User: The target is a cyanobacterial protein of the lyase class I-like superfamily.

Target sequence: MASDLKERVLSALRACRSSDDLVALDEQLAIDCRDAPLHQVICDALRDRSVAPVEAANWLTTLMEHRNQQLTACLNLSCQV

Starting binder: SEKEKRELRKFGRENPNPFIILDVFKEVKKILIENIPKLSEKEKDDFADMLIIIVEFHLAAQAKAMEEALN

Predicted starting complex, target first:
Amino acid sequence: MASDLKERVLSALRACRSSDDLVALDEQLAIDCRDAPLHQVICDALRDRSVAPVEAANWLTTLMEHRNQQLTACLNLSCQV
Amino acid sequence: SEKEKRELRKFGRENPNPFIILDVFKEVKKILIENIPKLSEKEKDDFADMLIIIVEFHLAAQAKAMEEALN
Repeated sequence: MASDLKERVLSALRACRSSDDLVALDEQLAIDCRDAPLHQVICDALRDRSVAPVEAANWLTTLMEHRNQQLTACLNLSCQV
Repeated sequence: SEKEKRELRKFGRENPNPFIILDVFKEVKKILIENIPKLSEKEKDDFADMLIIIVEFHLAAQAKAMEEALN
């Protein structure tokens, strides 16, 4: 049951054609900006060796960069005051 | 490699800056890519463990920083 959900998410990851697709998938799955279900699935797959380390690292770089960009935007709004 | 993991965990605890943590992740990824033809399966496992450690610290640091920014 849980492995079926993991495989469906991994298939969606592999179907992404751009960084924008990956970011959209993360936003679709996350309840709020502190949820990281896609990061969790990727890390679980890496622990299980279901994905190659380079492939996982590339996906995670995109997601981590996006989260840092969200934080930058939030901090910039706070600093404008 | 276990020494490297201990040092990485220590780094993450002492430096909860998500921007610096991402830079560390990219550095580990670069080393992995540059050396992947030479790596044993054990060494690949060690890199995977290090990548996971860094992600977990980034998520914690990012969540804390975001909470502070919103409040």

Advisor: Every structure and binding change here is computed by a model that judges predicted interfaces, and none is measured.

User: The first mutant changes the binder's third helix: aspartate 49 to tyrosine, alanine 63 to lysine and methionine 66 to valine. On the target, Met66 meets Cys33, Gln70, Leu71 and Cys74, Ala63 grazes Arg34, and Asp49 has no steady partner.

Advisor: Predicted affinity is about level, so the start remains the parent sequence. Val66 reaches only target Cys33 and Arg34, while Lys63 settles against Arg34, perhaps compensating. Tyr49 stays unpaired.

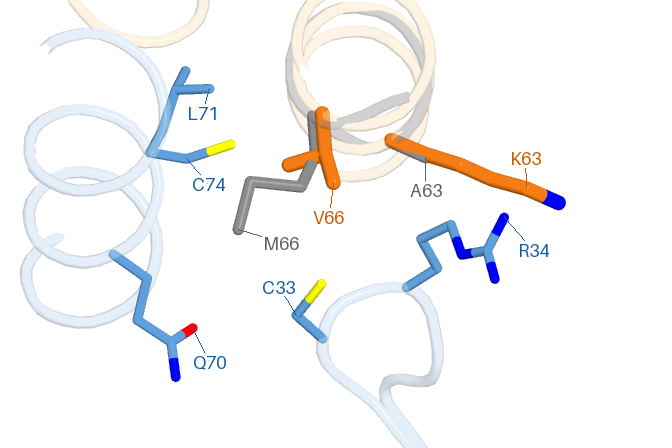
Methionine 66 to valine and alanine 63 to lysine near target Cys33, Arg34 and Leu71, with old side chains gray, new ones orange and target residues blue. Each close-up shows one of several predicted models, with close polar atoms joined by dashes; only those that persist from model to model count as bonds in the text.

User: What about isoleucine 31 to glutamate, isoleucine 36 to glutamate and glutamine 62 to phenylalanine? In helix two, Ile31 is free and Ile36 skims target Val54. Gln62 hydrogen-bonds to target Arg67's backbone.

Advisor: This scores above the parent sequence and replaces it. Phe62 lies against target Cys33, Arg67 and Leu71, plausibly burying enough greasy surface to repay the lost bond. Glu36 meets target Val54 and may contribute, while Glu31 stays free.

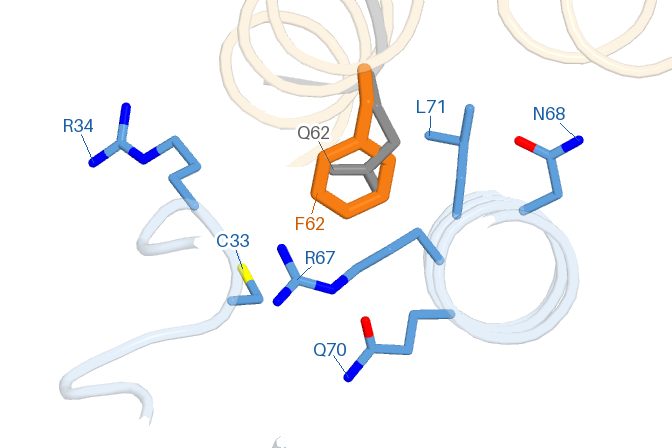
Glutamine 62 to phenylalanine near target Cys33, Arg67 and Leu71.

User: Next come glutamate 4 to isoleucine, glutamate 56 to serine and leucine 59 to proline. Glu4, in helix one, has no partner, Glu56 forms a salt bridge with target Arg47, and Leu59 touches target Ala36 and His39.

Advisor: The mutant is predicted to bind more tightly and becomes the parent sequence. Pro59 keeps leucine's partners, while Ile4 and Ser56 have none. That salt bridge seems dispensable, but the contacts don't explain the gain.

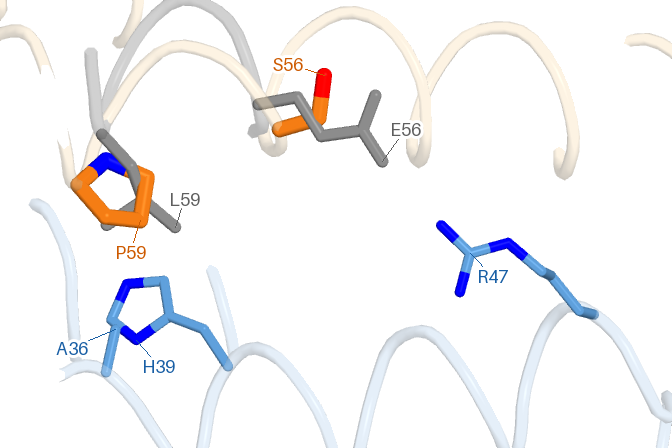
Leucine 59 to proline and glutamate 56 to serine near target Ala36, His39 and Arg47.

User: And lysine 26 to leucine, histidine 58 to aspartate and alanine 69 to glutamate? On the target, Lys26 pairs with Glu65, His58 touches Met64 and hydrogen-bonds to Asn68, and Ala69 sits against Cys74 and Leu75.

Advisor: Predicted affinity is far lower. Asp58 pairs with target Arg67 and Glu69 bonds to target Ser78, but the old links to Glu65, Asn68 and Leu75 go. Putting charges beside nonpolar surface may cost more than the new bonds return.

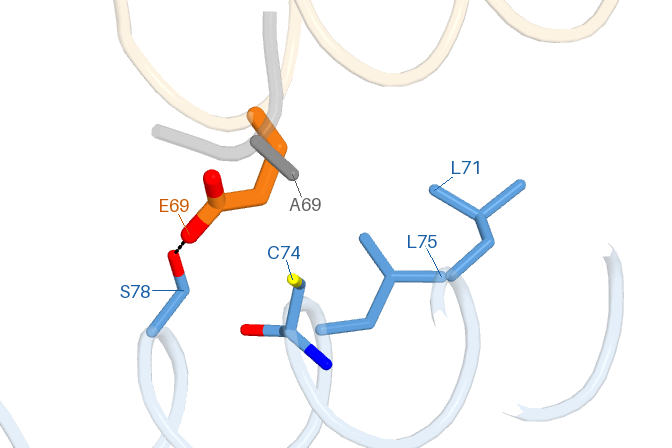
Alanine 69 to glutamate near target Cys74, Leu75 and Ser78.

User: Take phenylalanine 25 to leucine, glutamate 36 to tyrosine and phenylalanine 62 to isoleucine. Phe25 covers target Ala57, Leu60 and Met64, Glu36 meets Val54, and Phe62 spans Cys33, Arg67 and Leu71.

Advisor: It scores below the parent sequence. Tyr36 keeps target Val54, but Leu25 trades Ala57 for Thr61, and Ile62 holds only Leu71. The smaller side chains probably fill these patches less well than rings.

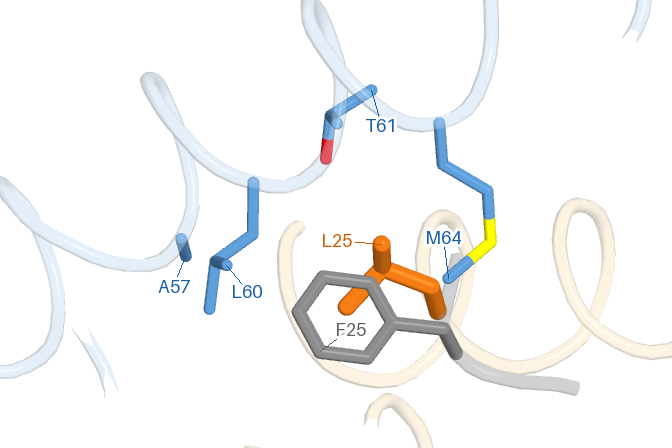
Phenylalanine 25 to leucine near target Ala57, Leu60, Thr61 and Met64.

User: In helix two, how do phenylalanine 19 to threonine, leucine 22 to serine and phenylalanine 25 to tyrosine fare? Phe19 rests on target Asn68 and Leu71, Leu22 on Thr61, Met64 and Glu65, and Phe25 on its nonpolar patch.

Advisor: The mutant is predicted to bind much more weakly. Thr19 loses contact, Ser22 bonds to target Asn68, and Tyr25 bonds to target Ala57's backbone. Those hydrogen bonds seem poor substitutes for hydrophobic cover.

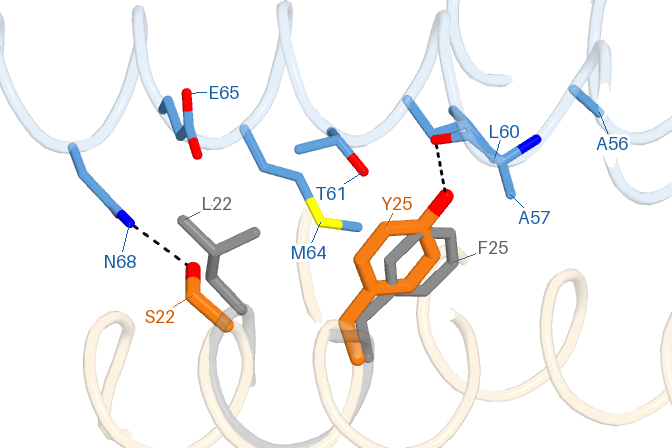
Phenylalanine 25 to tyrosine and leucine 22 to serine near target Ala57, Met64 and Asn68.

User: Consider leucine 22 to isoleucine, aspartate 49 to glutamate and valine 55 to phenylalanine. Leu22 lies across target Thr61, Met64 and Glu65, Asp49 now pairs with target Arg49, and Val55 touches target Leu60 and Met64.

Advisor: Predicted affinity is lower. Ile22 loses target Thr61, and Glu49 drops the salt bridge. Phe55 adds target His39 and Cys43, but may be too bulky there.

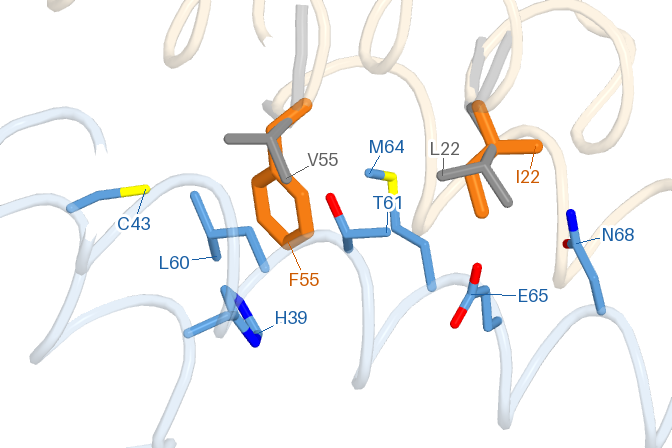
Valine 55 to phenylalanine and leucine 22 to isoleucine near target His39, Cys43, Thr61 and Met64.

User: What of leucine 22 to glutamate, methionine 66 to histidine and alanine 69 to valine? Leu22 has those same partners, Met66 touches target Leu71 and Cys74, and Ala69 meets Cys74 and Leu75.

Advisor: This scores far below the parent sequence. The binder shifts, with Glu22 keeping only target Met64, His66 brushing target Ala30 and Val69 losing contact. Repulsion between Glu22 and target Glu65 may contribute.

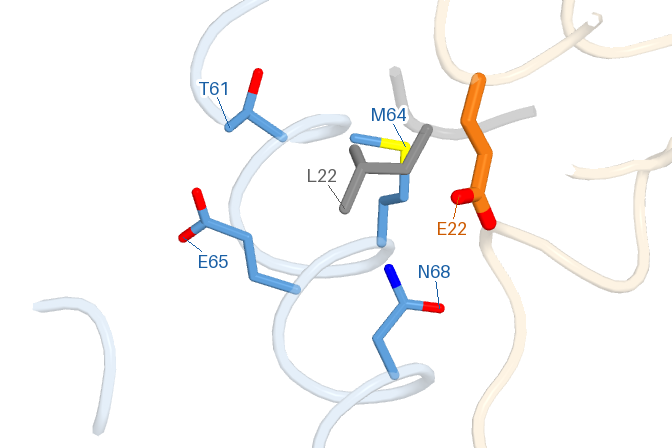
Leucine 22 to glutamate near target Thr61, Met64 and Glu65.

User: Now phenylalanine 25 to leucine returns, with alanine 48 to glutamate and isoleucine 52 to phenylalanine. Phe25 covers target Ala57, Leu60 and Met64. In helix three, Ala48 and Ile52 touch target Leu46, and Ile52 also reaches Arg47.

Advisor: Weaker binding is predicted. Glu48 gains a salt bridge with target Arg49, but Leu25 leaves Ala57 and Met64, and Phe52 trades Leu46 for Cys43. Lost nonpolar packing is again a likely cause.

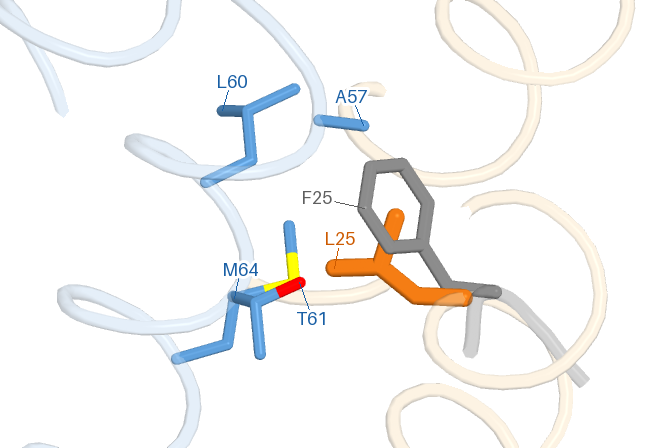
Phenylalanine 25 to leucine near target Ala57, Leu60 and Met64.

User: How about leucine 22 to methionine, lysine 26 to arginine and leucine 51 to alanine? Leu22 and Lys26 both meet target Thr61 and Glu65, and Leu51 touches target Ala57.

Advisor: The mutant scores below the parent sequence. Met22 keeps leucine's partners and Arg26 keeps the salt bridge, though not target Thr61. Ala51 only skims target Leu46, possibly leaving a gap.

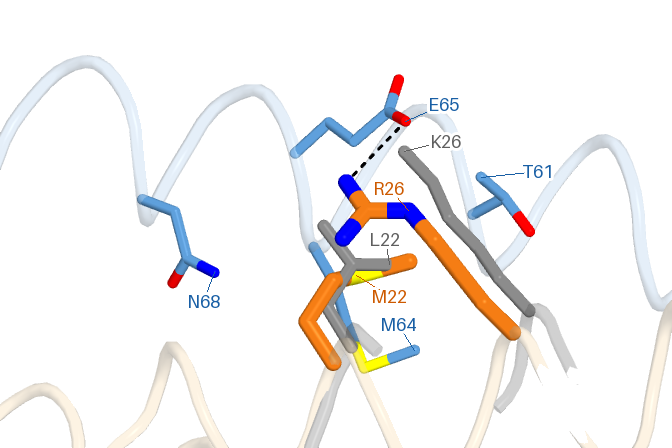
Leucine 22 to methionine and lysine 26 to arginine near target Thr61, Met64 and Glu65.

User: Suppose we take histidine 58 to serine, proline 59 to serine and phenylalanine 62 to leucine. On the target, His58 meets Met64 and Asn68, Pro59 meets Ala36 and His39, and Phe62 meets Cys33, Arg67 and Leu71.

Advisor: Predicted affinity is lower. Ser59 bonds to target His39, but Ser58 loses Asn68 and hardly reaches Met64, and Leu62 gives up Cys33. This stretch probably needs more bulk.

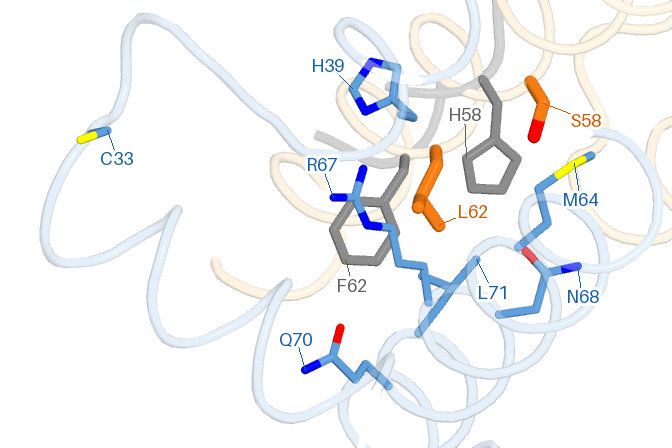
Phenylalanine 62 to leucine and histidine 58 to serine near target Cys33, Met64 and Asn68.

User: From those same residues and contacts, what about histidine 58 to tryptophan, proline 59 to leucine and phenylalanine 62 to tyrosine?

Advisor: This is predicted to bind more tightly and becomes the parent sequence. Trp58 keeps the bond to target Asn68 while covering His39, Met64 and Arg67. Tyr62 lies along target Arg34 and Arg67, bonding to Arg67 and Cys33's backbone, and Leu59 touches target His39. Rings that both pack and hydrogen-bond seem to suit this mixed surface, though no swap is isolated.

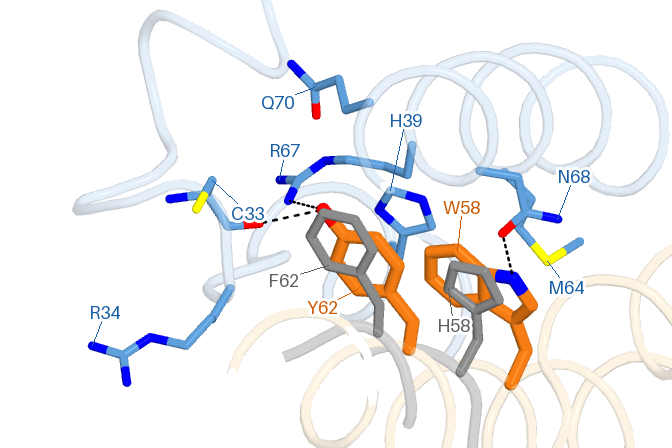
Phenylalanine 62 to tyrosine and histidine 58 to tryptophan near target Cys33, His39, Arg67 and Asn68.

User: And phenylalanine 19 to glutamine, aspartate 45 to glutamate and alanine 48 to glutamate? Phe19 rests on target Asn68 and Leu71, Asp45 pairs with target Arg49, and Ala48 grazes Leu46, Arg49 and Pro53.

Advisor: Predicted affinity is much lower. Both glutamates pair with target Arg49, while binder Asp49 loses it. Gln19 bonds to target Asn68 but leaves Leu71. Losing the ring and crowding acids together may both hurt.

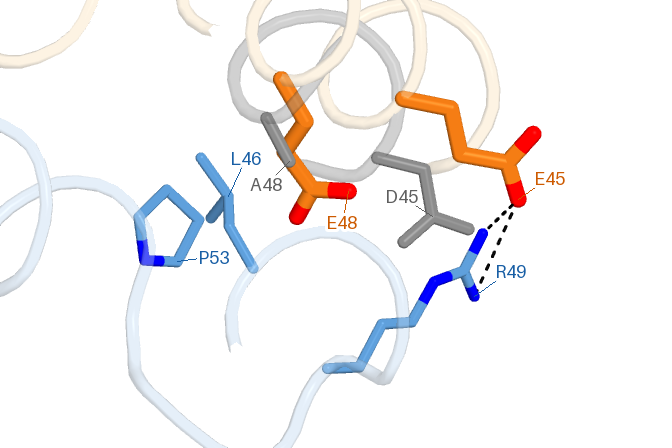
Alanine 48 to glutamate and aspartate 45 to glutamate near target Leu46, Arg49 and Pro53.

User: What happens with lysine 26 to arginine, isoleucine 52 to valine and leucine 70 to methionine? On the target, Lys26 meets Thr61 and Glu65, Ile52 meets Leu46 and Arg47, and Leu70 meets Cys33.

Advisor: It scores about the same, and the parent sequence stays. Arg26 keeps the salt bridge, Val52 keeps its partners and Met70 adds target Arg34. Similar chemistry probably preserves the fit.

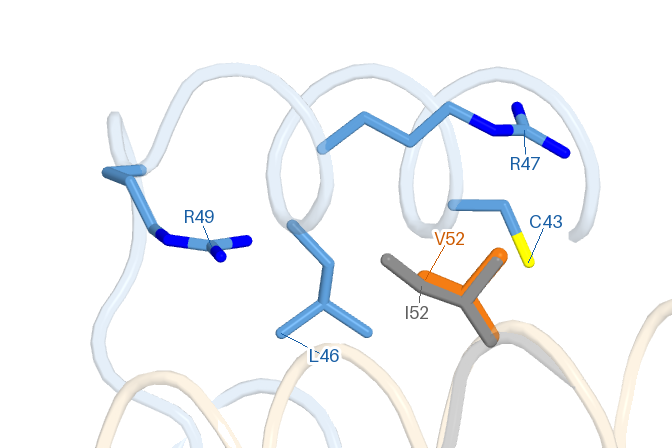
Isoleucine 52 to valine near target Leu46 and Arg47.

User: Take alanine 48 to phenylalanine, alanine 63 to leucine and alanine 69 to glycine. Ala48 lightly contacts target Leu46, Arg49 and Pro53, Ala63 skims Arg34, and Ala69 sits against Cys74 and Leu75.

Advisor: Far weaker binding is predicted. Phe48 presses against those same neighbors, and Leu63 has no partner. Gly69 trades its packing for a backbone bond to target Ser78. The ring may crowd its site, and glycine may loosen the helix.

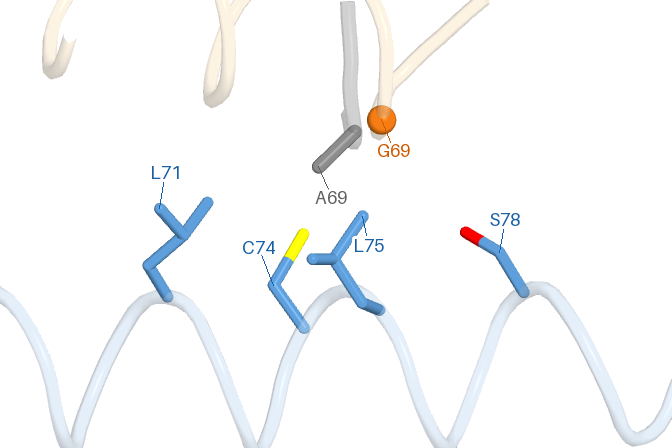
Alanine 69 to glycine near target Cys74, Leu75 and Ser78.

User: How do lysine 29 to proline, valine 55 to leucine and leucine 59 to tryptophan fare? Lys29 touches target Ala57 and bonds to target Asn58, Val55 meets Cys43, Leu60 and Met64, and Leu59 meets His39.

Advisor: The mutant scores below the parent sequence. Pro29 loses the hydrogen bond and may strain helix two. Leu55 adds target His39, while Trp59 leaves it for Arg34 and Ala36, suggesting limited room.

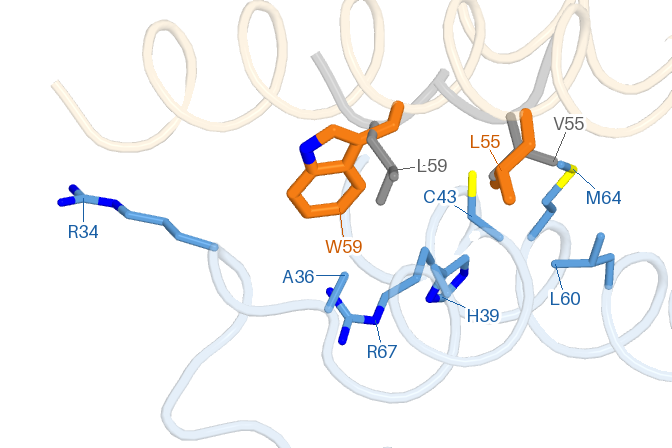
Valine 55 to leucine and leucine 59 to tryptophan near target Arg34, His39 and Cys43.

User: Which design comes out best, and what does this target want?

Advisor: The best is the parent sequence carrying Ile4, Glu31, Glu36, Ser56, Trp58 and Tyr62, with Leu59 restored. It scores far above the start, and its predicted interface is confident.

Final binder: SEKIKRELRKFGRENPNPFIILDVFKEVKKELIENEPKLSEKEKDDFADMLIIIVSFWLAAYAKAMEEALN

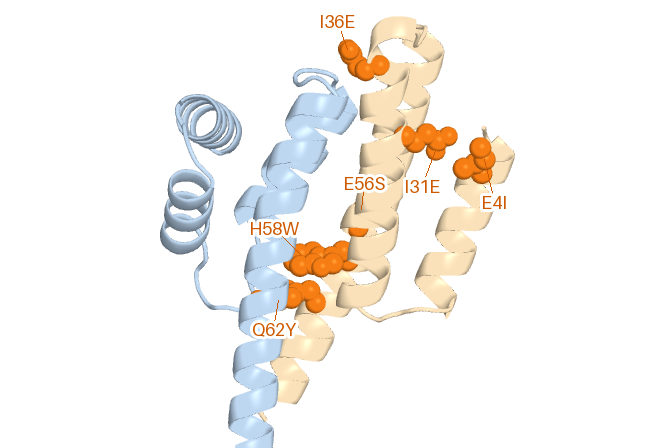
The final complex, with the target pale blue, the binder pale orange and side chains that differ from the start as orange spheres.

Since swaps come in groups, each preference is an inference. In the binder's second helix, the predictions favor Phe19, Leu22 and Phe25 covering the target from Ala57 to Leu71, a positive charge at 26 facing target Glu65, and Lys29 beside target Asn58.

In the third helix, they favor hydrogen-bonding aromatics, Trp58 and Tyr62, around target Arg67. They also favor Leu51, isoleucine or valine at 52, a compact Val55, alanine at 48 and 69, and aspartates at 45 and 49 facing target Arg49.

The predictions argue against shrinking the aromatic anchors, enlarging positions 48 and 55, and trading nonpolar packing for an extra hydrogen bond or salt bridge.